# Replacements in an antibody Fv modelled against a DUF2442 domain

The starting design was an antibody Fv whose heavy chain (HC) and light chain (LC) both rested on a DUF2442 domain-containing protein from Mucilaginibacter sp. All structures and binding outcomes here were computed, and none was measured in an assay.

Target: MIIIKSVSFENNNIIVQMSNGKIIETPINYYPNLSKGTKTQMDNYEIKGGGRWIHWEELDEDLSAEGFLSMEKTRH

Starting design: VH: EVQLQQSGPELVKPGASVKVSCKASGYSTTNRILYWVKQSHGKSLEWIGYIDRLVDVTSYNQKFKGKATLTVDKSSSTAFMHLNSLTSEDSAVYYCARFRFAGGELRGYWGQGTSVTVSS VL: DIVLTQSPASLAVSLGQRATISCKASQSLDLNGYGALNWYQQKPGQPPKLLIYAADERASAIPARFSGSGSGTDFTLNIHPVQEEDAATYYCQQTMDYPLTFGGGTKLEIK

Folding the sequences together gives this model.
Amino acid sequence: MIIIKSVSFENNNIIVQMSNGKIIETPINYYPNLSKGTKTQMDNYEIKGGGRWIHWEELDEDLSAEGFLSMEKTRH
Amino acid sequence: EVQLQQSGPELVKPGASVKVSCKASGYSTTNRILYWVKQSHGKSLEWIGYIDRLVDVTSYNQKFKGKATLTVDKSSSTAFMHLNSLTSEDSAVYYCARFRFAGGELRGYWGQGTSVTVSS
Amino acid sequence: DIVLTQSPASLAVSLGQRATISCKASQSLDLNGYGALNWYQQKPGQPPKLLIYAADERASAIPARFSGSGSGTDFTLNIHPVQEEDAATYYCQQTMDYPLTFGGGTKLEIK
């Protein structure tokens, strides 16, 4: 299972490091609930399910490892 | 709250095709990954694959490659599973499912199931 | 594929007693320190209901009488005290590797 190892934010992008060594960078505006948040709210996340999900309780958002891998497949 | 509504039961002949639908409703706009699961009568469950509804990317269990095709019609917010070249071994209940965290706890949302019966 | 072997295939438990269901995996389900195993309850004519994820975490709105434990290749679902509405078939599912696979099921009956 390819999982999420770490998350960071830079230049209005969410940046995730996957367990296969890939780094996936996606504009935050793809995720409306996340993009409404302050920097503090976006930094207040939990990696859940052994790296299968990132969950933001305050922003009511959860993103999955499968979702990030799908985004990578649509990019060149 | 997200709800998954599936199409009704199908009675079909061997060699035919069937298209099962799964429509998501509710207020979540970030629900992307939809899983499809097969359950033959009185048997355990088998994972078919998933589709990322946002970008139409699919991943399949090798067992179902060539048998099942997962698609999305974004205009109707409906996901589909197409089964081709049906045999009696395809007779099963088929489910769509998604998962989401609420209050730090995982919750599963499942369609009601679509019975497919293949009979000669 | 990862094979999950459930035992017993069926059991009958008196109301208020403990039901113990085993799931054994053909390889380790240790995913970055987490147990990559779910438990589901399924009643006839209904979809599966998620009870436990990550081996020991209760899903949303699941009563505390359901508990999961185990690591590596050996996992257990406990139901205590057993209630009448717990009559169902229980499935384990691994989330360690694709394809995701399920155990053969355990049917729980109330005496």

Numbering is sequential along each chain. Binder residues are marked HC or LC, and unmarked residues belong to the target.

CDR-H1 and CDR-H2 lay along the target helix bearing E66, G67 and S70. CDR-H3 reached the neighbouring strands, where HC F101 lay against K48, W53 and H55, and HC R100 formed a salt bridge with D60. The light chain covered the target's N-terminus, and LC Y98 hydrogen-bonded to E66.

## 1. HC Y50E and R100Y

HC Y50E with HC R100Y was predicted to weaken binding greatly. The ring of HC Y50 had rested on E66, whereas glutamate only grazed it and brought a like charge nearby. HC Y100 could not reproduce the salt bridge to D60. Both changes plausibly suited this acidic surface poorly, and the starting design was kept.

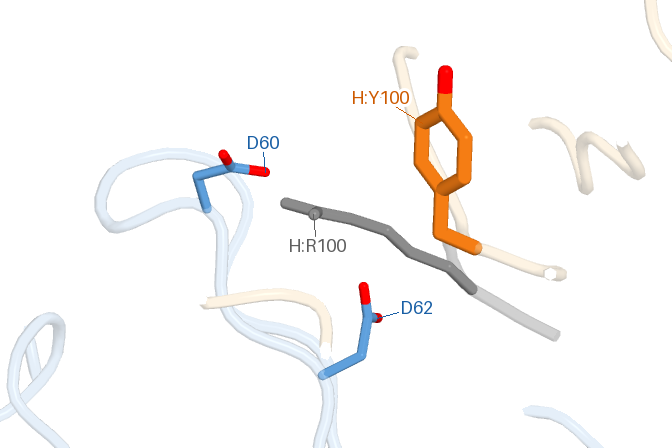
HC R100Y beside target D60 and D62, with the old side chain gray, the new one orange and target residues blue. These views use one predicted model apiece and draw its polar contacts as dashes; a bond that most other predictions lack is treated as absent in the text.

## 2. HC T30A and V57S

With HC T30A and V57S in place, the binder was predicted to bind more loosely. Alanine gave up the threonine's hydrogen bond to E61, while serine still touched S70 but no longer reached K73. Either loss could have mattered, and neither replacement was retained.

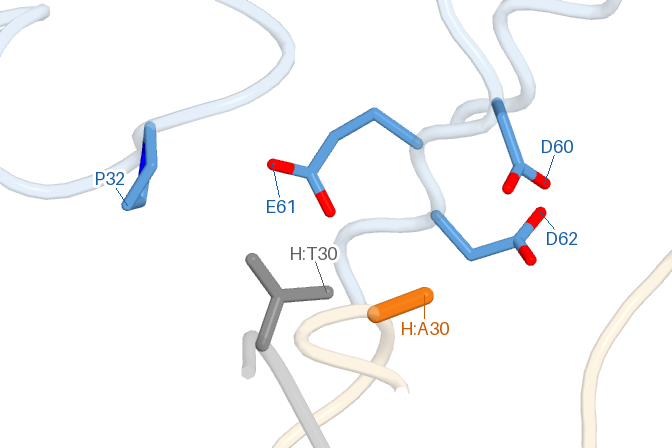
HC T30A with target P32, D60, E61 and D62.

## 3. HC T29N, D52Y and F101W

In the model, HC T29N, D52Y and F101W appeared to leave the binder better at binding. HC Y52 traded a hydrogen bond to S70 for packing across G67, S70 and M71, where glycine's lack of a side chain leaves room for a ring. HC W101 kept the phenylalanine's partners and added packing and a backbone hydrogen bond with D62. HC N29 made no lasting contact. Broader aromatic coverage probably helped, although no replacement was isolated. This variant became the running best.

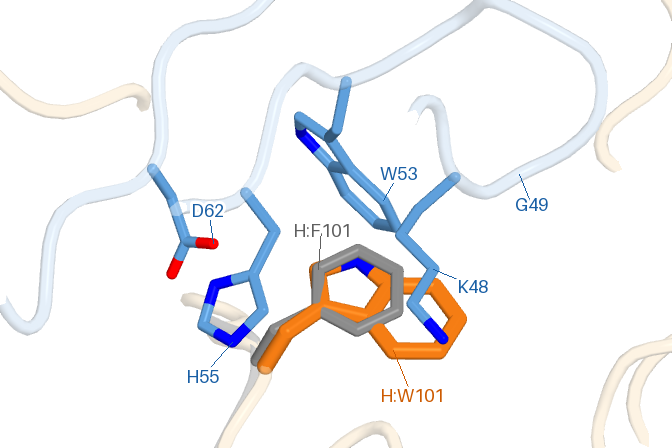
HC F101W with target K48, G49, W53, H55 and D62.

## 4. HC V57F and L106D

HC V57F with HC L106D weakened predicted binding. Phenylalanine reached beyond S70 to K73 and T74, and aspartate formed a salt bridge with R52. However, HC Y35 lost its hydrogen bond to R52, and CDR-H3 lost contacts with D62 and E57. The new interactions may have come at the expense of established ones, and the variant was dropped.

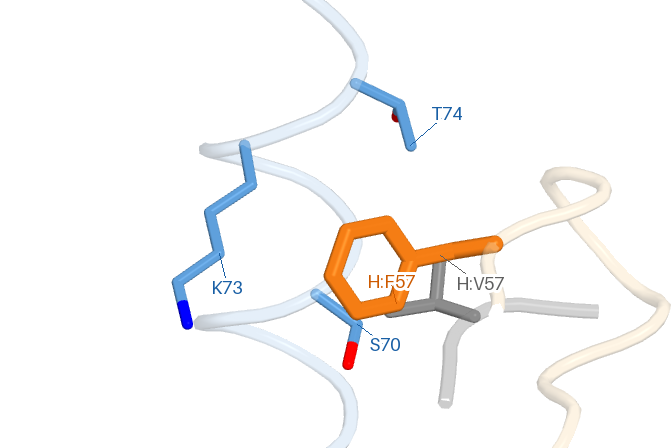
HC V57F with target S70, K73 and T74.

## 5. HC Y27Q and W101M

Once HC Y27Q and W101M were introduced, the binder was predicted to bind far more loosely. Glutamine lost the hydrogen bonds that HC Y27 had made to D60. Methionine kept W53, H55 and D62 but lost K48, perhaps because a flexible chain covers less of this face than a flat indole. The running best stood.

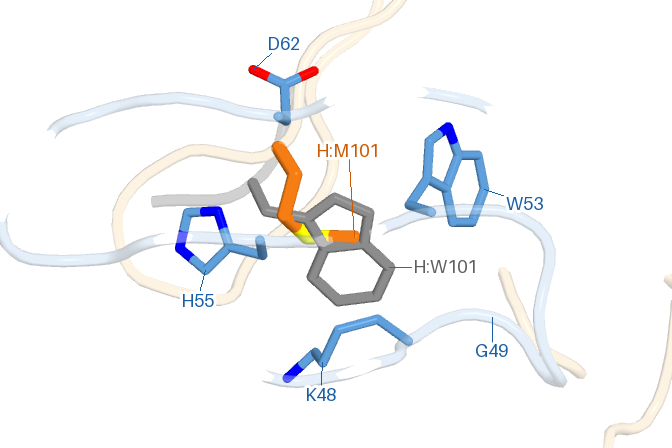
HC W101M with target K48, G49, W53, H55 and D62.

## 6. HC Y50L, LC Y34R and LC Y98G

HC Y50L, LC Y34R and LC Y98G appeared to leave the modelled binder much worse at binding. The original tyrosines had covered E66 (HC Y50), G49 and G50 (LC Y34), and M1 and E66 (LC Y98). The variant could not be placed reliably on the target, so its contacts were unknown, and it was discarded.

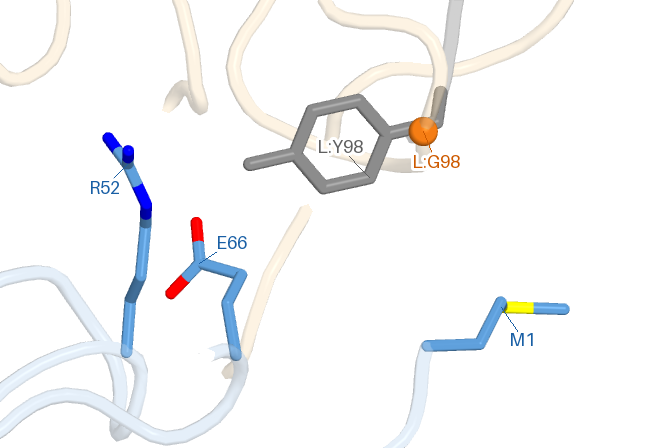
LC Y98G with target M1, R52 and E66.

## 7. HC R53V and LC M96E

HC R53V with LC M96E improved predicted binding. HC position 53 had no persistent contact before or after, and LC position 96 still only brushed M1. Elsewhere, HC Y35 engaged E66 and HC V57 reached K73. The contacts at the replaced sites did not explain the gain, which may have been indirect. Both replacements entered the running best.

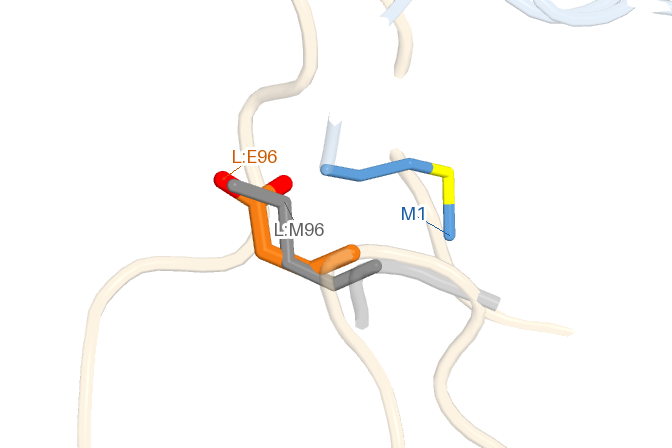
LC M96E beside target M1.

## 8. HC I33L and G103S

With HC I33L and G103S, the binder was predicted to bind about as before. Leucine lay against E66 as isoleucine had, and HC S103 kept the hydrogen bond to E57, which used the backbone. The newly gained contacts of HC Y35 and HC V57 disappeared without evident cost. The running best was unchanged.

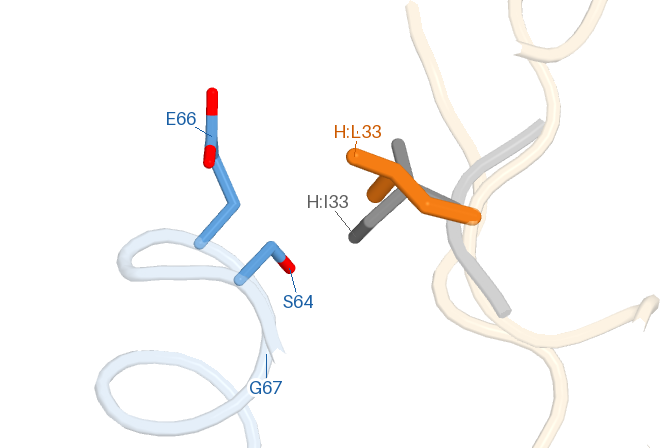
HC I33L with target S64, E66 and G67.

## 9. HC I33L, G103S and G104S

In the model, HC I33L, G103S and G104S left the binder no better or worse at binding. The first two behaved as in the previous variant. HC S104, like the glycine before it, merely skirted K48 and E57, and it also brushed E46. None was carried forward.

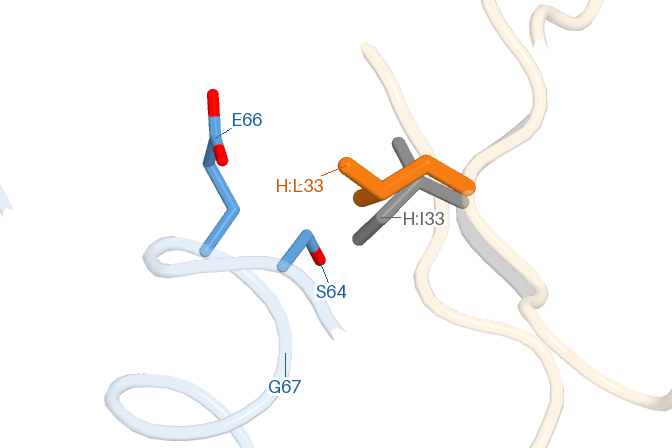
HC I33L in this variant, with target S64, E66 and G67.

## 10. HC I33L, F99Y and G104S

HC I33L, F99Y and G104S together had little effect on predicted binding. Leucine again met E66, and serine stayed at the rim. Neither ring at HC position 99 engaged the target consistently, so the added hydroxyl apparently found no partner there. The running best stood.

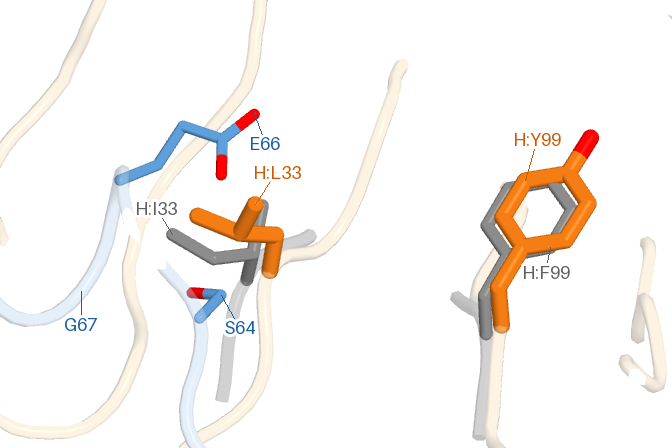
HC I33L and F99Y with target S64, E66 and G67.

## 11. HC R32Y, HC I33L and LC G35Q

Given HC R32Y, HC I33L and LC G35Q, the binder was predicted to bind more tightly. HC Y32 gave up the arginine's salt bridge to E61, HC L33 stayed on E66, and LC position 35 remained out of regular contact. The gains lay elsewhere: HC N29 met P32, HC R100 paired with D62, and LC N32 reached G50.

HC I33L had brought no benefit in earlier combinations, so one or both of its companions may have repositioned the loops. This variant became the running best.

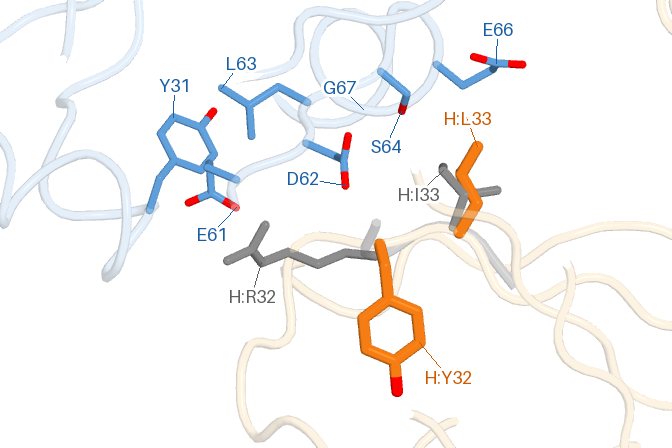
HC R32Y and I33L with target Y31, E61, D62, L63, S64, E66 and G67.

## 12. HC R100P, HC G104T and LC T95N

HC R100P, HC G104T and LC T95N appeared to leave the modelled binder worse at binding. Proline removed the salt bridges to D60 and D62. HC T104 gained a backbone hydrogen bond to D62, and LC N95 added packing on R52, but these apparently did not compensate. As in variant 1, the decline accompanied loss of the arginine, and the variant was set aside.

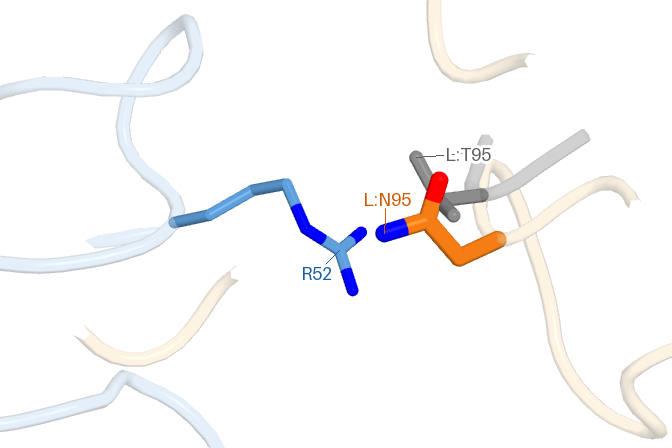
LC T95N beside target R52.

## 13. HC N29G and G104N

HC N29G with HC G104N barely affected predicted binding. Glycine surrendered contacts with P32 and N33, while HC N104 gained a hydrogen bond to K48. The effects may have cancelled, or both may have been small. Neither replacement was kept.

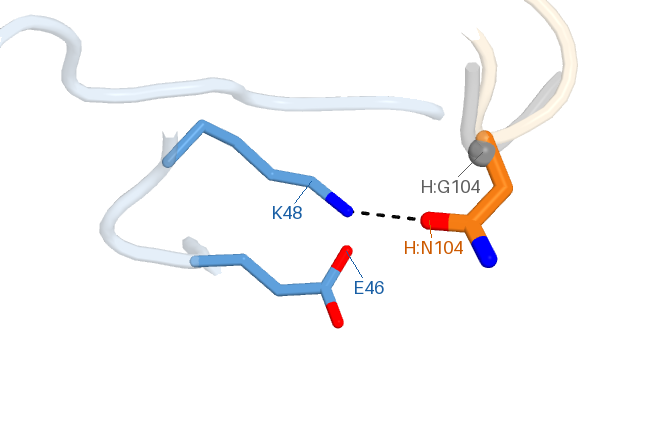
HC G104N with target E46 and K48.

## 14. HC N31K, Y50N and Y52S

Carrying HC N31K, Y50N and Y52S, the binder was predicted to bind much more loosely. Lysine lost the asparagine's packing on Y31 and L63 and its hydrogen bond to E61, despite a complementary charge. HC N50 hydrogen-bonded to E66 in place of ring packing. HC S52 fell away from the helix, and HC V55 lost S70 and T74. Small polar groups seemed poor substitutes for the rings, and the running best remained.

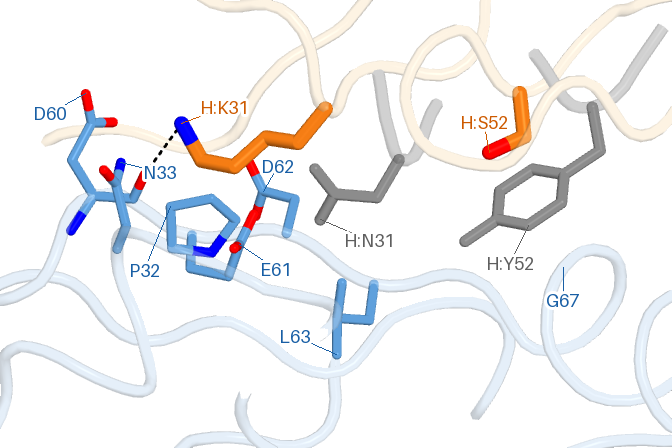
HC N31K and Y52S with target P32, N33, D60, E61, D62, L63 and G67.

## 15. HC L54V and W101Q

In the model, HC L54V and W101Q appeared to leave the binder worse at binding. The shorter valine kept Y30 but lost M71. Glutamine retained K48, H55 and D62 but lost W53. Like methionine earlier, it covered only part of the tryptophan's site, which may have contributed. Both replacements were dropped.

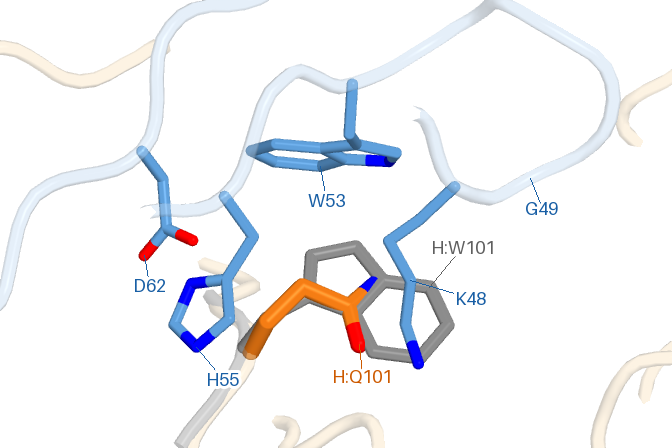
HC W101Q with target K48, G49, W53, H55 and D62.

## 16. HC L33P, HC T58A and LC Q35E

HC L33P, HC T58A and LC Q35E had no appreciable effect on predicted binding. Proline still lay against E66, alanine only grazed K73, and LC position 35 again lacked a lasting contact. HC R100 lost D62 but kept D60. The running best was retained.

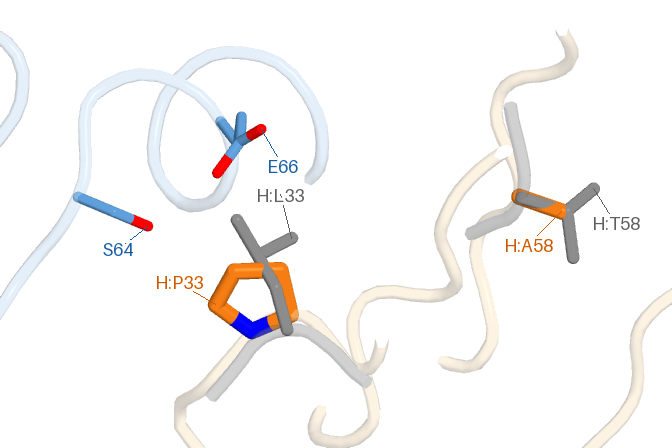
HC L33P and T58A with target S64 and E66.

## 17. HC T30I, HC A102S and LC D30L

With HC T30I, HC A102S and LC D30L, the binder was predicted to bind much as before. Position 30 of each chain had no stable contact before or after, and HC S102 brushed H55 and E57 as alanine had. These peripheral replacements were not adopted.

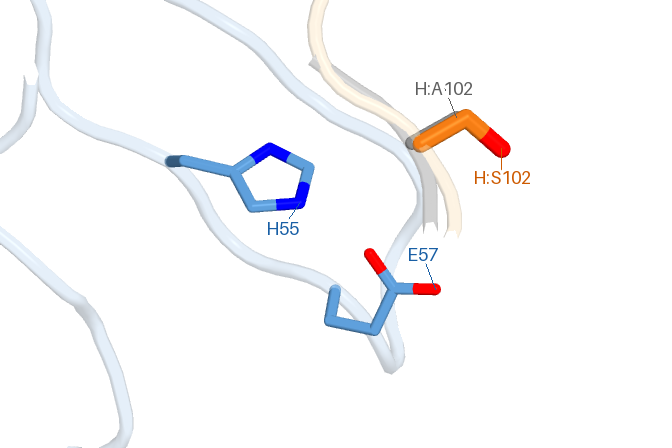
HC A102S with target H55 and E57.

## 18. HC G103K and LC D97I

HC G103K and LC D97I appeared to leave the modelled binder no better or worse at binding. Lysine kept the backbone hydrogen bond to E57 without adding a salt bridge. Isoleucine lost the aspartate's hydrogen bond to the M1 backbone, at no evident net cost. The running best stood.

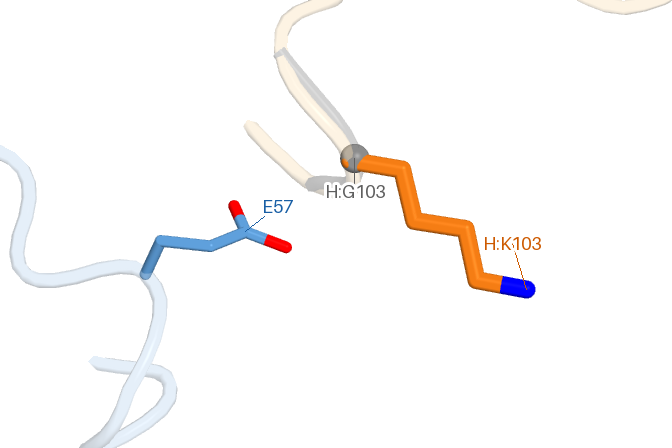
HC G103K beside target E57.

## The final design and the target's preferences

Variant 11 was the overall best, with a confidently modelled interface and far better predicted binding than the start. It carried HC T29N, R32Y, I33L, D52Y, R53V and F101W, with LC G35Q and M96E.

Final design: VH: EVQLQQSGPELVKPGASVKVSCKASGYSNTNYLLYWVKQSHGKSLEWIGYIYVLVDVTSYNQKFKGKATLTVDKSSSTAFMHLNSLTSEDSAVYYCARFRWAGGELRGYWGQGTSVTVSS VL: DIVLTQSPASLAVSLGQRATISCKASQSLDLNGYQALNWYQQKPGQPPKLLIYAADERASAIPARFSGSGSGTDFTLNIHPVQEEDAATYYCQQTEDYPLTFGGGTKLEIK

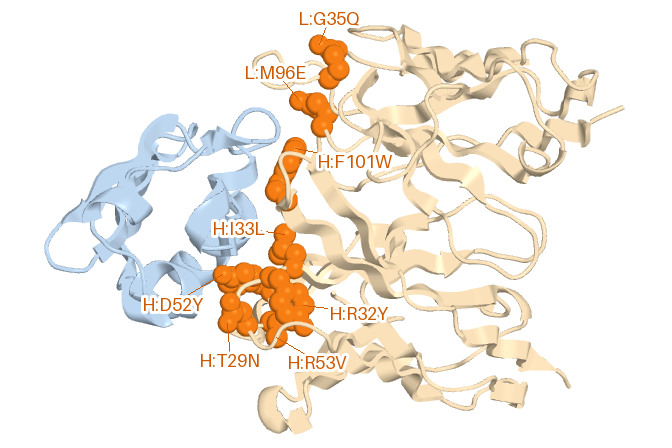
The final complex, with the target pale blue, the binder pale orange and side chains that differ from the start as orange spheres.

Because replacements came in groups, the preferences at individual positions were inferences. The predictions favored broad aromatic contacts: HC Y50 on E66, HC Y52 across G67, S70 and M71, and HC W101 over K48, W53, H55 and D62. They also favored HC R100 beside the acidic D60 and D62, and aliphatic side chains at HC 54, 55 and 57 along the helix. The best design retained HC N31 near Y31 and L63, LC Y34 over G49 and G50, and LC Y98 between M1 and E66.

HC position 33 accepted isoleucine, leucine or proline, and HC position 103 tolerated varied side chains, probably because it bonded through its backbone. The predictions disfavored replacing the interface rings with non-aromatic residues, removing HC R100, and adding hydrogen bonds or salt bridges at the cost of established packing.